Engineer: The target is the energy transducer TonB from Gluconobacter: MPQIAHLNIGPGRFVTISDQQDNTRAARLNRAVSGMPRYPQAMIDRHIEDHVTVACTIDAQGHSHDCLVQEGHYAELNQAARGYMVQASYFPAMRNGHPVSSHYRMHFNFLIPKVRNR

The starting minibinder is: MKKLTYSEAYEEMMQLFERFYAELRSGTKTPEELMKIVRSEFPRIMRRLEGVSPQGEFDLNFMYEQVMEELEEERRRRSQ

Modelled complex:
């Protein structure tokens, strides 16, 4: 079975839902170009699940800095989540029409499906 | 009920979310209404999966969670 090698991230498929003319908004993930986080296969094989929270500063250009794991119990999952946030792109926070640096947090639910409802 | 490969499920989710974003922008539906619809439709898609790896299911769930977070943020913004 082919693994998912690349995410289908065409422009416009993950358009933001905030107002186009919003002069003030929070930072958010640019899903169109950021891809998907990786659930490491070794952790899947070991049946290890966790909730990981990572917080970063998102600068005015939409890039992450100072990413820190705030919740997480397994290094491989922490690294997968943090690595995603480090490489992802973001729409920066806006204040009165100007992009500004801000704090941004993501939650990662590394869960193994046990049963699909039939 | 037609079973779905990963790519088929991904495409169904993308089409659903693109339509709902349009409805949100036009004011046809509220964030609360859309969250309710997404919450009911996502499990229906997931139950139709056939031959999808745990990584594929993780990807689809991540998409769902991101959309729900964006809708929740929009709900909060409008309630201010």

Analyst: Every structure and outcome here is a computed prediction, untested by experiment.

Engineer: Binder Tyr10 grazes target Met36, binder Tyr21 contacts target Val15, Ile17 and Arg31, and binder Gln55 hydrogen-bonds to target Tyr39's backbone. Do Y10F, Y21F and Q55D improve predicted binding?

Analyst: No, predicted binding is far worse, with no reliable pose. Removing hydrogen-bond donors at binder positions 21 and 55 may contribute.

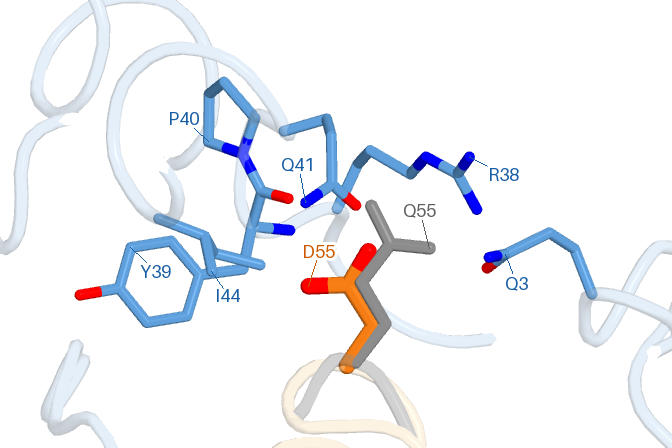
Q55D overlaid on the earlier pose, with the old side chain gray, the new orange, and target residues, including Arg38 and Tyr39, blue. Each close-up shows one of several predicted models, with close polar atoms joined by dashes; some don't hold up in repeat predictions, and the text doesn't count them.

Engineer: Where does the mutant with L49D, S53H, V67Q and E70Y stand? Binder Leu49 touches target Arg116, while binder Glu70 salt-bridges target Arg31.

Analyst: Far behind the running best in the predictions. It finds no convincing placement, perhaps because both contacts are disrupted.

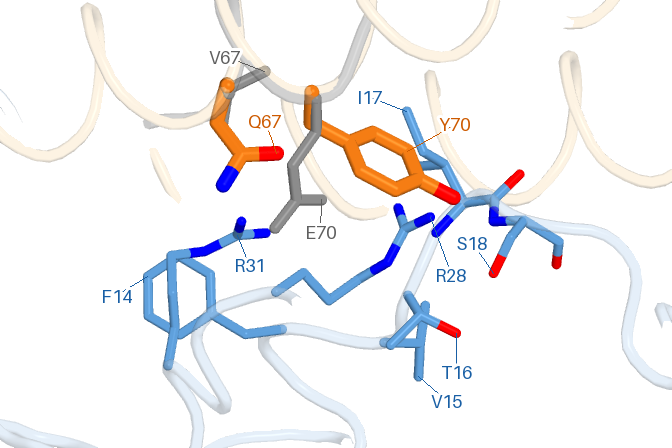
E70Y and V67Q overlaid near target Ile17 and Arg31.

Engineer: Could E18K, E50N, F58L and E65Q weaken the modelled interaction? Binder Glu18 pairs with target Arg13, binder Phe58 lies against target Pro37, Tyr39 and Phe110, and binder Glu65 hydrogen-bonds to target Asn109.

Analyst: Yes, the predicted loss is large, and docking becomes uncertain. Reversing a charge and removing an aromatic ring are both plausible causes.

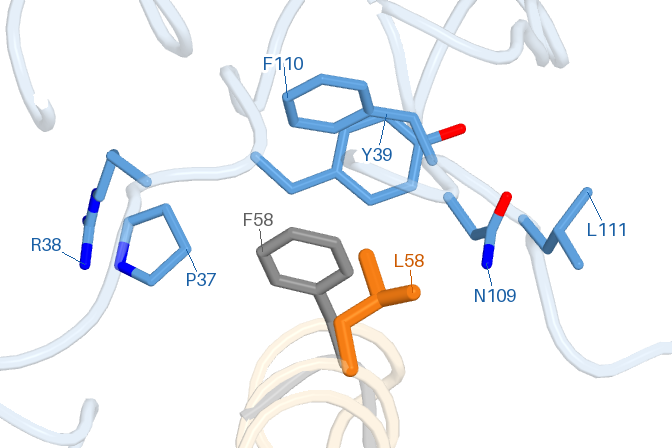
F58L overlaid near target Pro37, Tyr39 and Phe110.

Engineer: Would Y10R, E18D and V52A change predicted binding? Binder Tyr10 grazes target Met36, binder Glu18 has its salt bridge, and binder Val52 has no partner.

Analyst: No, it is predicted to be essentially the same, so the starting design stays. The pose shifts, binder Arg10 brushes target Leu7, and binder Asp18 lacks the bridge to target Arg13, suggesting that pair is dispensable.

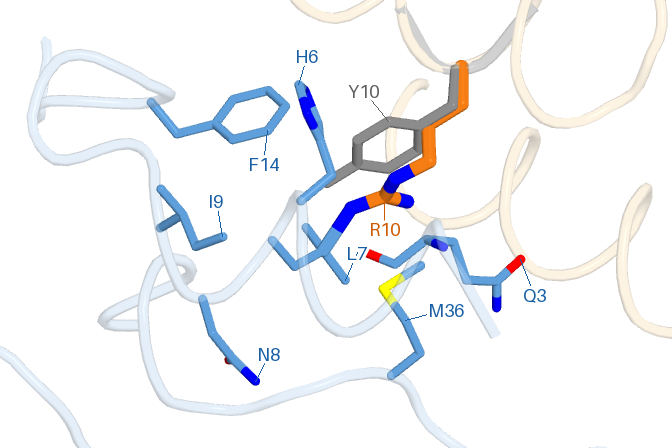
Y10R near target Leu7 and Met36.

Engineer: Could M14W and E74T tighten the modelled hold? Binder Met14 rests on target Arg13 and Phe14, and binder Glu74 sits near the like-charged target Asp19.

Analyst: No, the predicted hold is far looser, without a dependable pose. Tryptophan's bulk may outweigh any relief from charge repulsion.

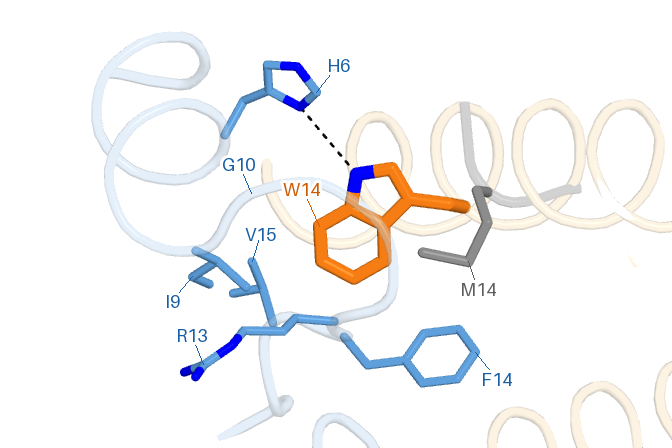
M14W near target Arg13 and Phe14.

Engineer: Do Y10R, L24V, F62Y and E74I raise predicted affinity? Binder Leu24 touches target Ile17, and binder Phe62 nestles among target Leu29, Met36, Pro37, Tyr84, Met106 and Phe108.

Analyst: No, predicted affinity falls sharply, and no clear pose emerges. That largely nonpolar pocket may resist burying a hydroxyl, though the other mutations could contribute.

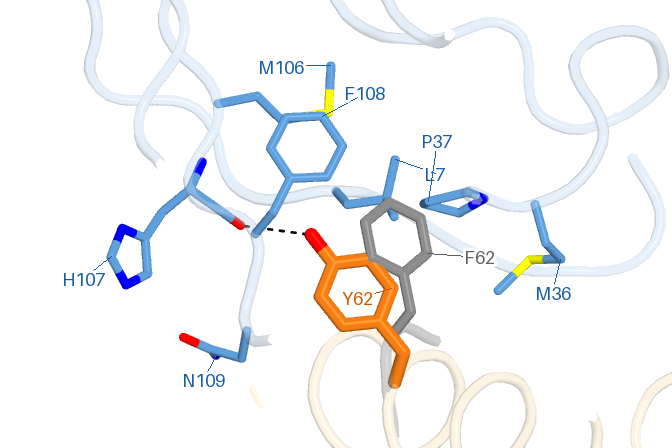
F62Y near target Met36, Met106 and Phe108.

Engineer: Where do Y21E, E50R, D59Y and E69Q place the binder? Its Tyr21 contacts target Val15, Ile17 and Arg31, its Glu50 is free, its Asp59 touches target Met36, and its Glu69 grazes target His107.

Analyst: Ahead in predicted binding, making this the running best. In a shifted pose, binder Tyr59 meets target Ile4 and Met36, and binder Arg50 reaches target Arg118. Binder Glu21 and Gln69 make only glancing contacts. An aromatic ring probably suits methionine better than a carboxylate does, but no mutation is isolated.

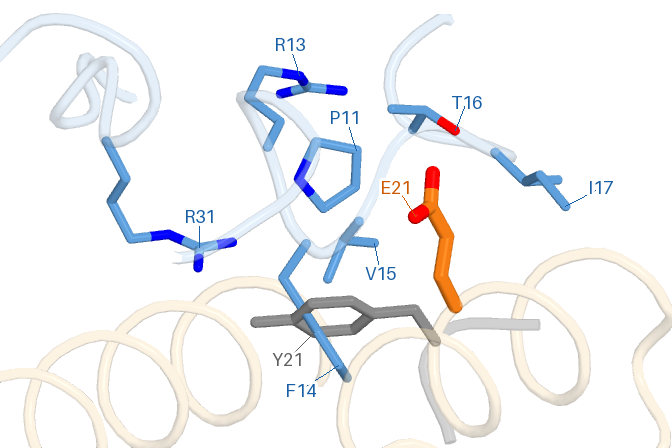
Y21E near target Val15, Ile17 and Arg31.

Engineer: Could S26F, E65N and R77S weaken this design's modelled interaction? Binder Ser26 is free, binder Glu65 hydrogen-bonds to target Asn109, and binder Arg77 skims target Ser18, Asp19 and Thr24.

Analyst: Yes, it is predicted to weaken. Binder Phe26 and Ser77 find no partners, and binder Asn65 scarcely reaches target Asn109, perhaps being too short for the hydrogen bond.

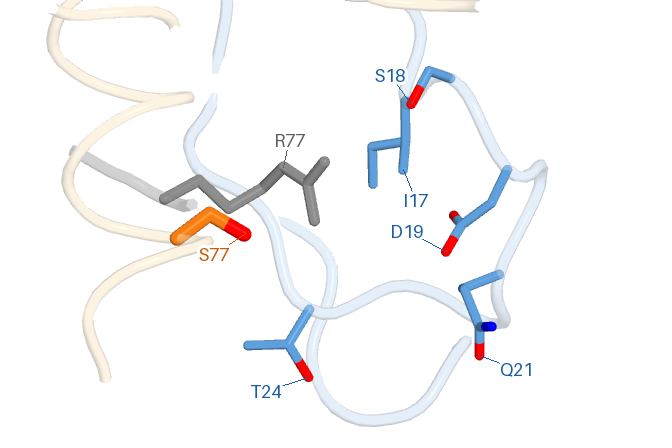
R77S near target Ser18, Asp19 and Thr24.

Engineer: Would F17P, R25K and Q66L alter predicted binding? Binder Phe17 rests on target Phe14, binder Arg25 grazes target Thr16, and binder Gln66 contacts target Leu29 and Arg31.

Analyst: Yes, it is predicted to be far weaker. Binder Leu66 keeps those neighbours, but the pose shifts, binder Pro17 meets target Arg31, and binder Glu65 loses its packing against target Asn109. Proline lacks a backbone amide hydrogen and may distort the first helix.

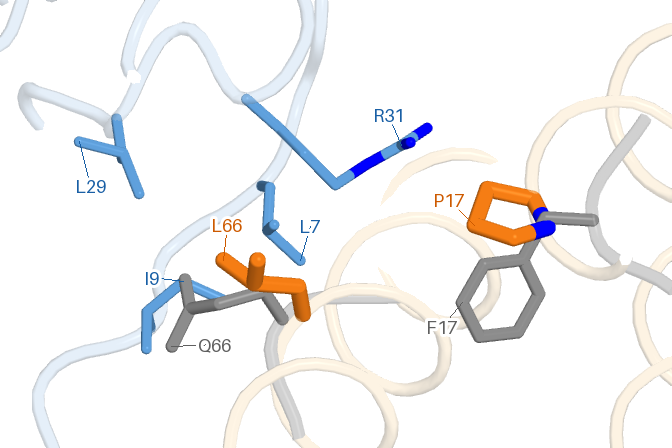
Q66L and F17P near target Leu29 and Arg31, with the old binder overlaid on the new pose.

Engineer: Could L49M, L71K and E74K give a tighter modelled hold? Binder Leu49 is now free, binder Leu71 touches target Phe14, and binder Glu74 skims target Ile17 and Ser18.

Analyst: No, a looser hold is predicted. None of the new residues makes steady contact, and the shifted binder's Phe17 and Val67 also leave target Phe14. Lysine probably suits that nonpolar cluster poorly.

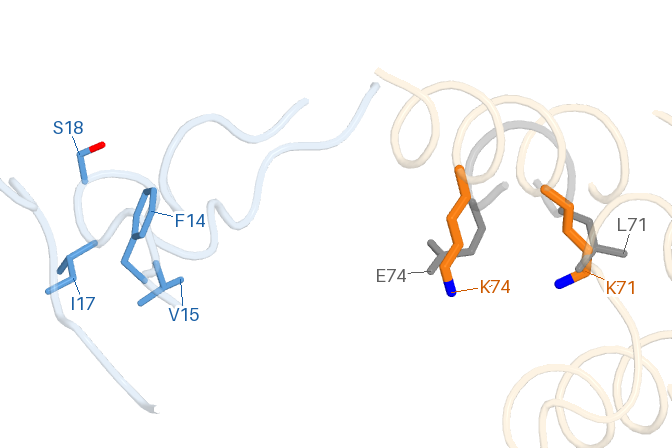
E74K and L71K near target Phe14 and Ile17.

Engineer: Do Y6M and F62E improve predicted binding? Binder Tyr6 brushes target Leu7, and binder Phe62 occupies its pocket.

Analyst: No, predicted binding is far worse, with no trustworthy pose. Burying a charge beside target Met106 and Phe108 is the likely cost.

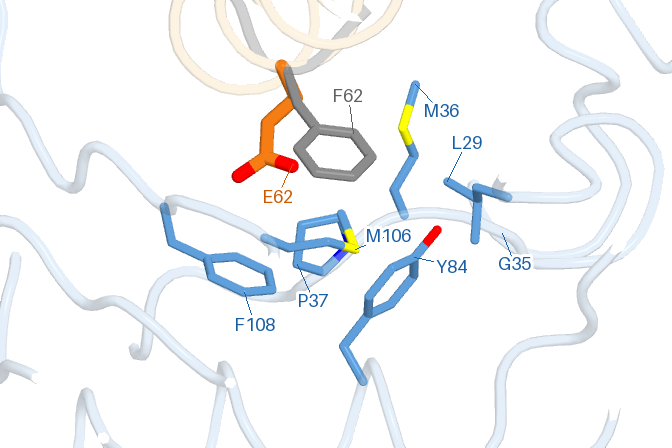
F62E overlaid near target Tyr84, Met106 and Phe108.

Engineer: Where does the mutant with Y10W, R50D, N61F and F62Y stand? Binder Tyr10 and Asn61 make light contacts, binder Arg50 touches target Arg118, and binder Phe62 fills the pocket.

Analyst: Far behind in the predictions, and its placement is unresolved. The pocket hydroxyl is again a suspect, though it again has company.

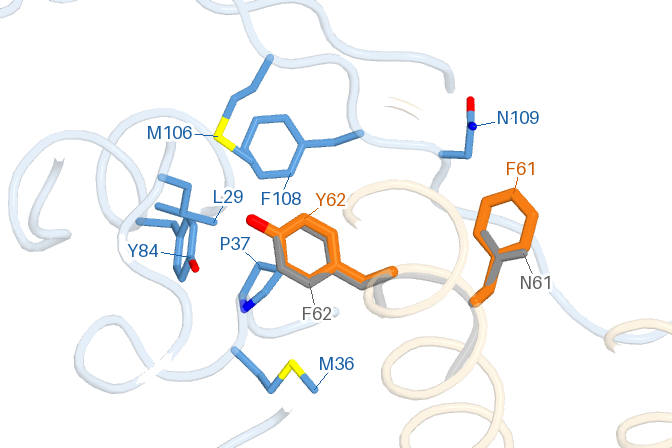
F62Y and N61F overlaid near target Phe108 and Asn109.

Engineer: Could F17M and F58L weaken the modelled interaction? Binder Phe17 touches target Phe14, and binder Phe58 contacts target Pro37, Tyr39, Asn109 and Phe110.

Analyst: Yes, the predicted weakening is large, leaving no reliable pose. Both mutants containing F58L fare badly, suggesting leucine cannot replace the ring against this aromatic and proline surface.

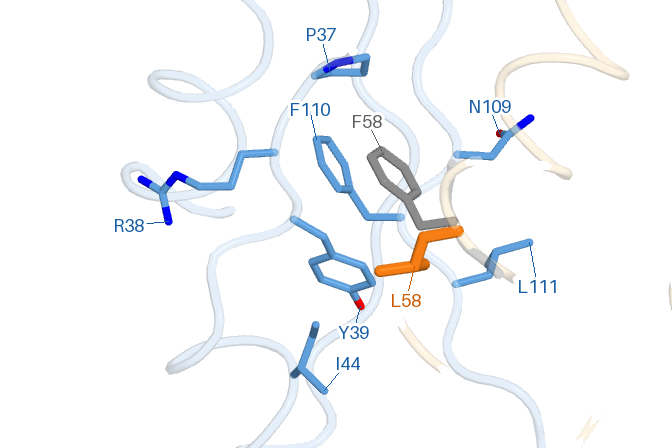
F58L overlaid near target Pro37, Tyr39 and Phe110.

Engineer: Would F17L, E18D and R25D change predicted binding? Binder Phe17 rests on target Phe14, binder Glu18 is now unpaired, and binder Arg25 grazes target Thr16.

Analyst: Yes, it is predicted to be stronger, and this becomes the running best. The pose shifts so that binder Leu17 lies against target Arg31, which also salt-bridges binder Asp18 and Glu21, while losing binder Glu70. Binder Asp25 pairs with target Arg28, and binder Gln69 hydrogen-bonds to target His107's backbone. An acidic helix face plausibly complements these arginines. E18D appeared earlier without a gain, so any benefit probably depends on context.

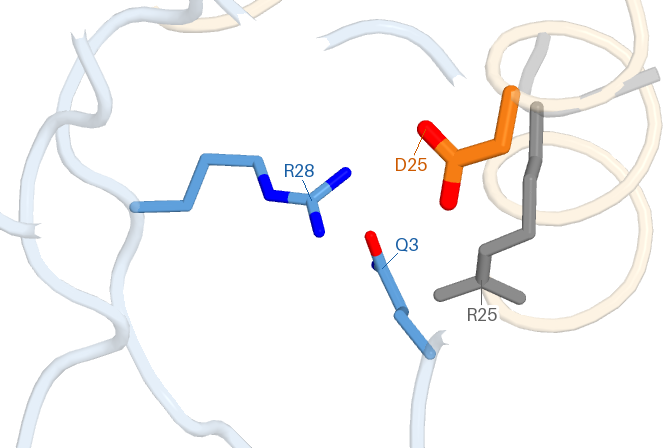
R25D near target Gln3 and Arg28, with the old binder overlaid on the new pose.

Engineer: Could V52I, Q55N, Q69N and E70Y tighten the modelled hold? Binder Val52 brushes target Arg116. Hydrogen bonds link binder Gln55 to target Tyr39, binder Gln69 to target His107, and binder Glu70 to target Leu29 and Tyr104.

Analyst: No, the predicted hold loosens. In a shifted pose, binder Asn55 keeps its bond, but binder Asn69 hardly reaches target His107, and binder Tyr70 lies along target Ala26, Ala27 and Arg28. The hydrogen bonds lost at those two binder positions may explain the decline.

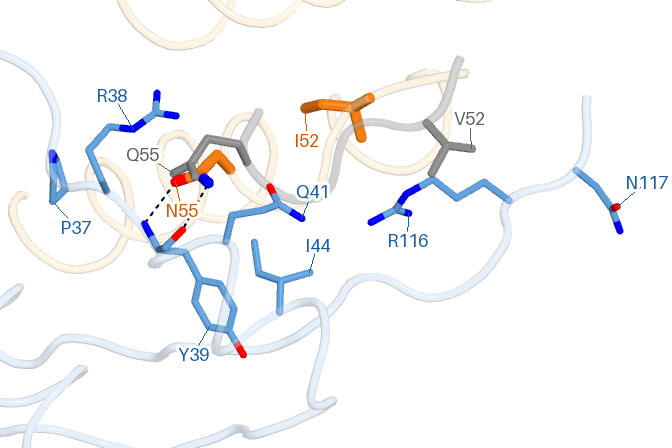
Q55N and V52I near target Tyr39 and Arg116.

Engineer: Do L49F, F62L and R77Q raise predicted affinity? Binder Leu49 skims target Arg116, binder Phe62 fills its pocket, and binder Arg77 contacts target Thr24 and Arg25.

Analyst: No, predicted affinity drops steeply, with no settled pose. Leucine is nonpolar but may underfill the pocket, and losing the arginine could also matter.

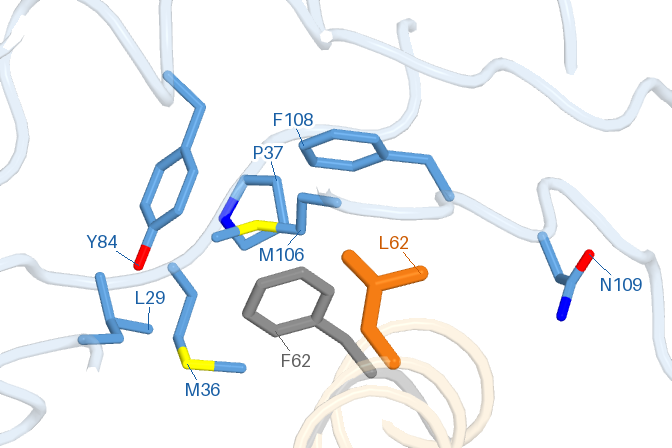
F62L overlaid near target Leu29, Tyr84 and Phe108.

Engineer: Where do D25H, Q55I and F62L leave the binder? Besides its pocket residue, they replace its partners for target Arg28 and Tyr39.

Analyst: Far behind in predicted binding, without a credible pose. A lost salt bridge and hydrogen bond may compound poorer pocket filling.

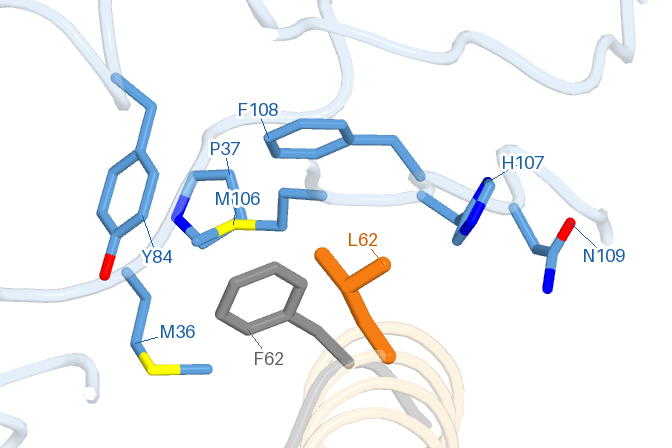
F62L overlaid near target Met36, Met106 and Phe108.

Engineer: Could P54R and G56E weaken the modelled interaction? Binder Pro54 touches target Ile44, and binder Gly56 has no steady partner.

Analyst: Unlikely; it is predicted to strengthen, and both mutations are kept. Binder Arg54 lies against target Ile112 and Pro113, while binder Glu56 stays free. The new packing may help, as may a steadier helix once glycine is replaced.

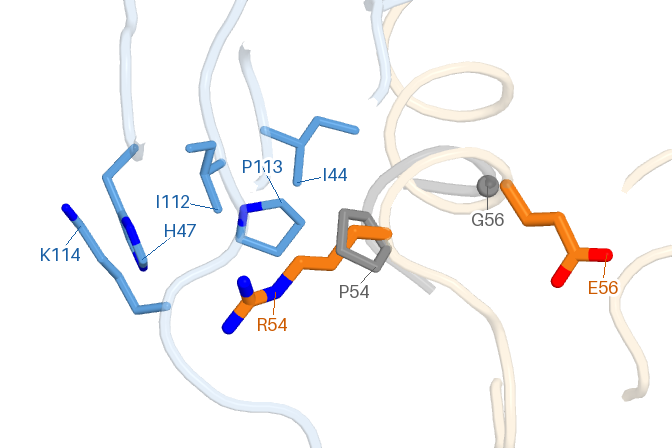
P54R and G56E near target Ile44, Ile112 and Pro113.

Engineer: Which design is best overall?

Analyst: That last mutant, predicted to bind far better than the start. It carries F17L, E18D, Y21E, R25D, E50R, P54R, G56E, D59Y and E69Q: MKKLTYSEAYEEMMQLLDRFEAELDSGTKTPEELMKIVRSEFPRIMRRLRGVSRQEEFYLNFMYEQVMQELEEERRRRSQ

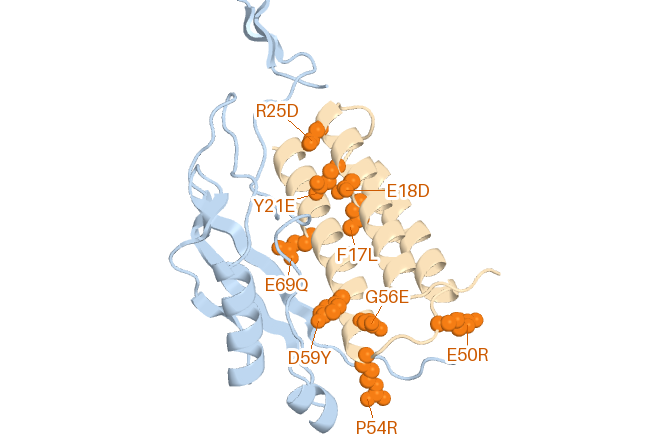
The final complex, with the target pale blue, the binder pale orange, and side chains differing from the start as orange spheres.

Engineer: What does this target want from a binder?

Analyst: The predictions favor two phenylalanines on the binder's third helix: Phe62 in the pocket around target Met36, Tyr84, Met106 and Phe108, and Phe58 against target Pro37, Tyr39 and Phe110. Binder Tyr59 and Arg54 extend that packing.

They also favor acids at binder positions 18, 21 and 25, facing target Arg25, Arg28 and Arg31, with leucine at binder position 17. Polar side chains should be long enough to hydrogen-bond, as binder Glu65, Gln69 and Glu70 do along the target strand from Tyr104 to Asn109, while binder Gln55 holds target Tyr39's backbone.

They disfavor replacing either phenylalanine, shortening binder residues 65 or 69, and putting proline midway along the first helix. Because the mutations come in groups, each single-position preference remains an inference.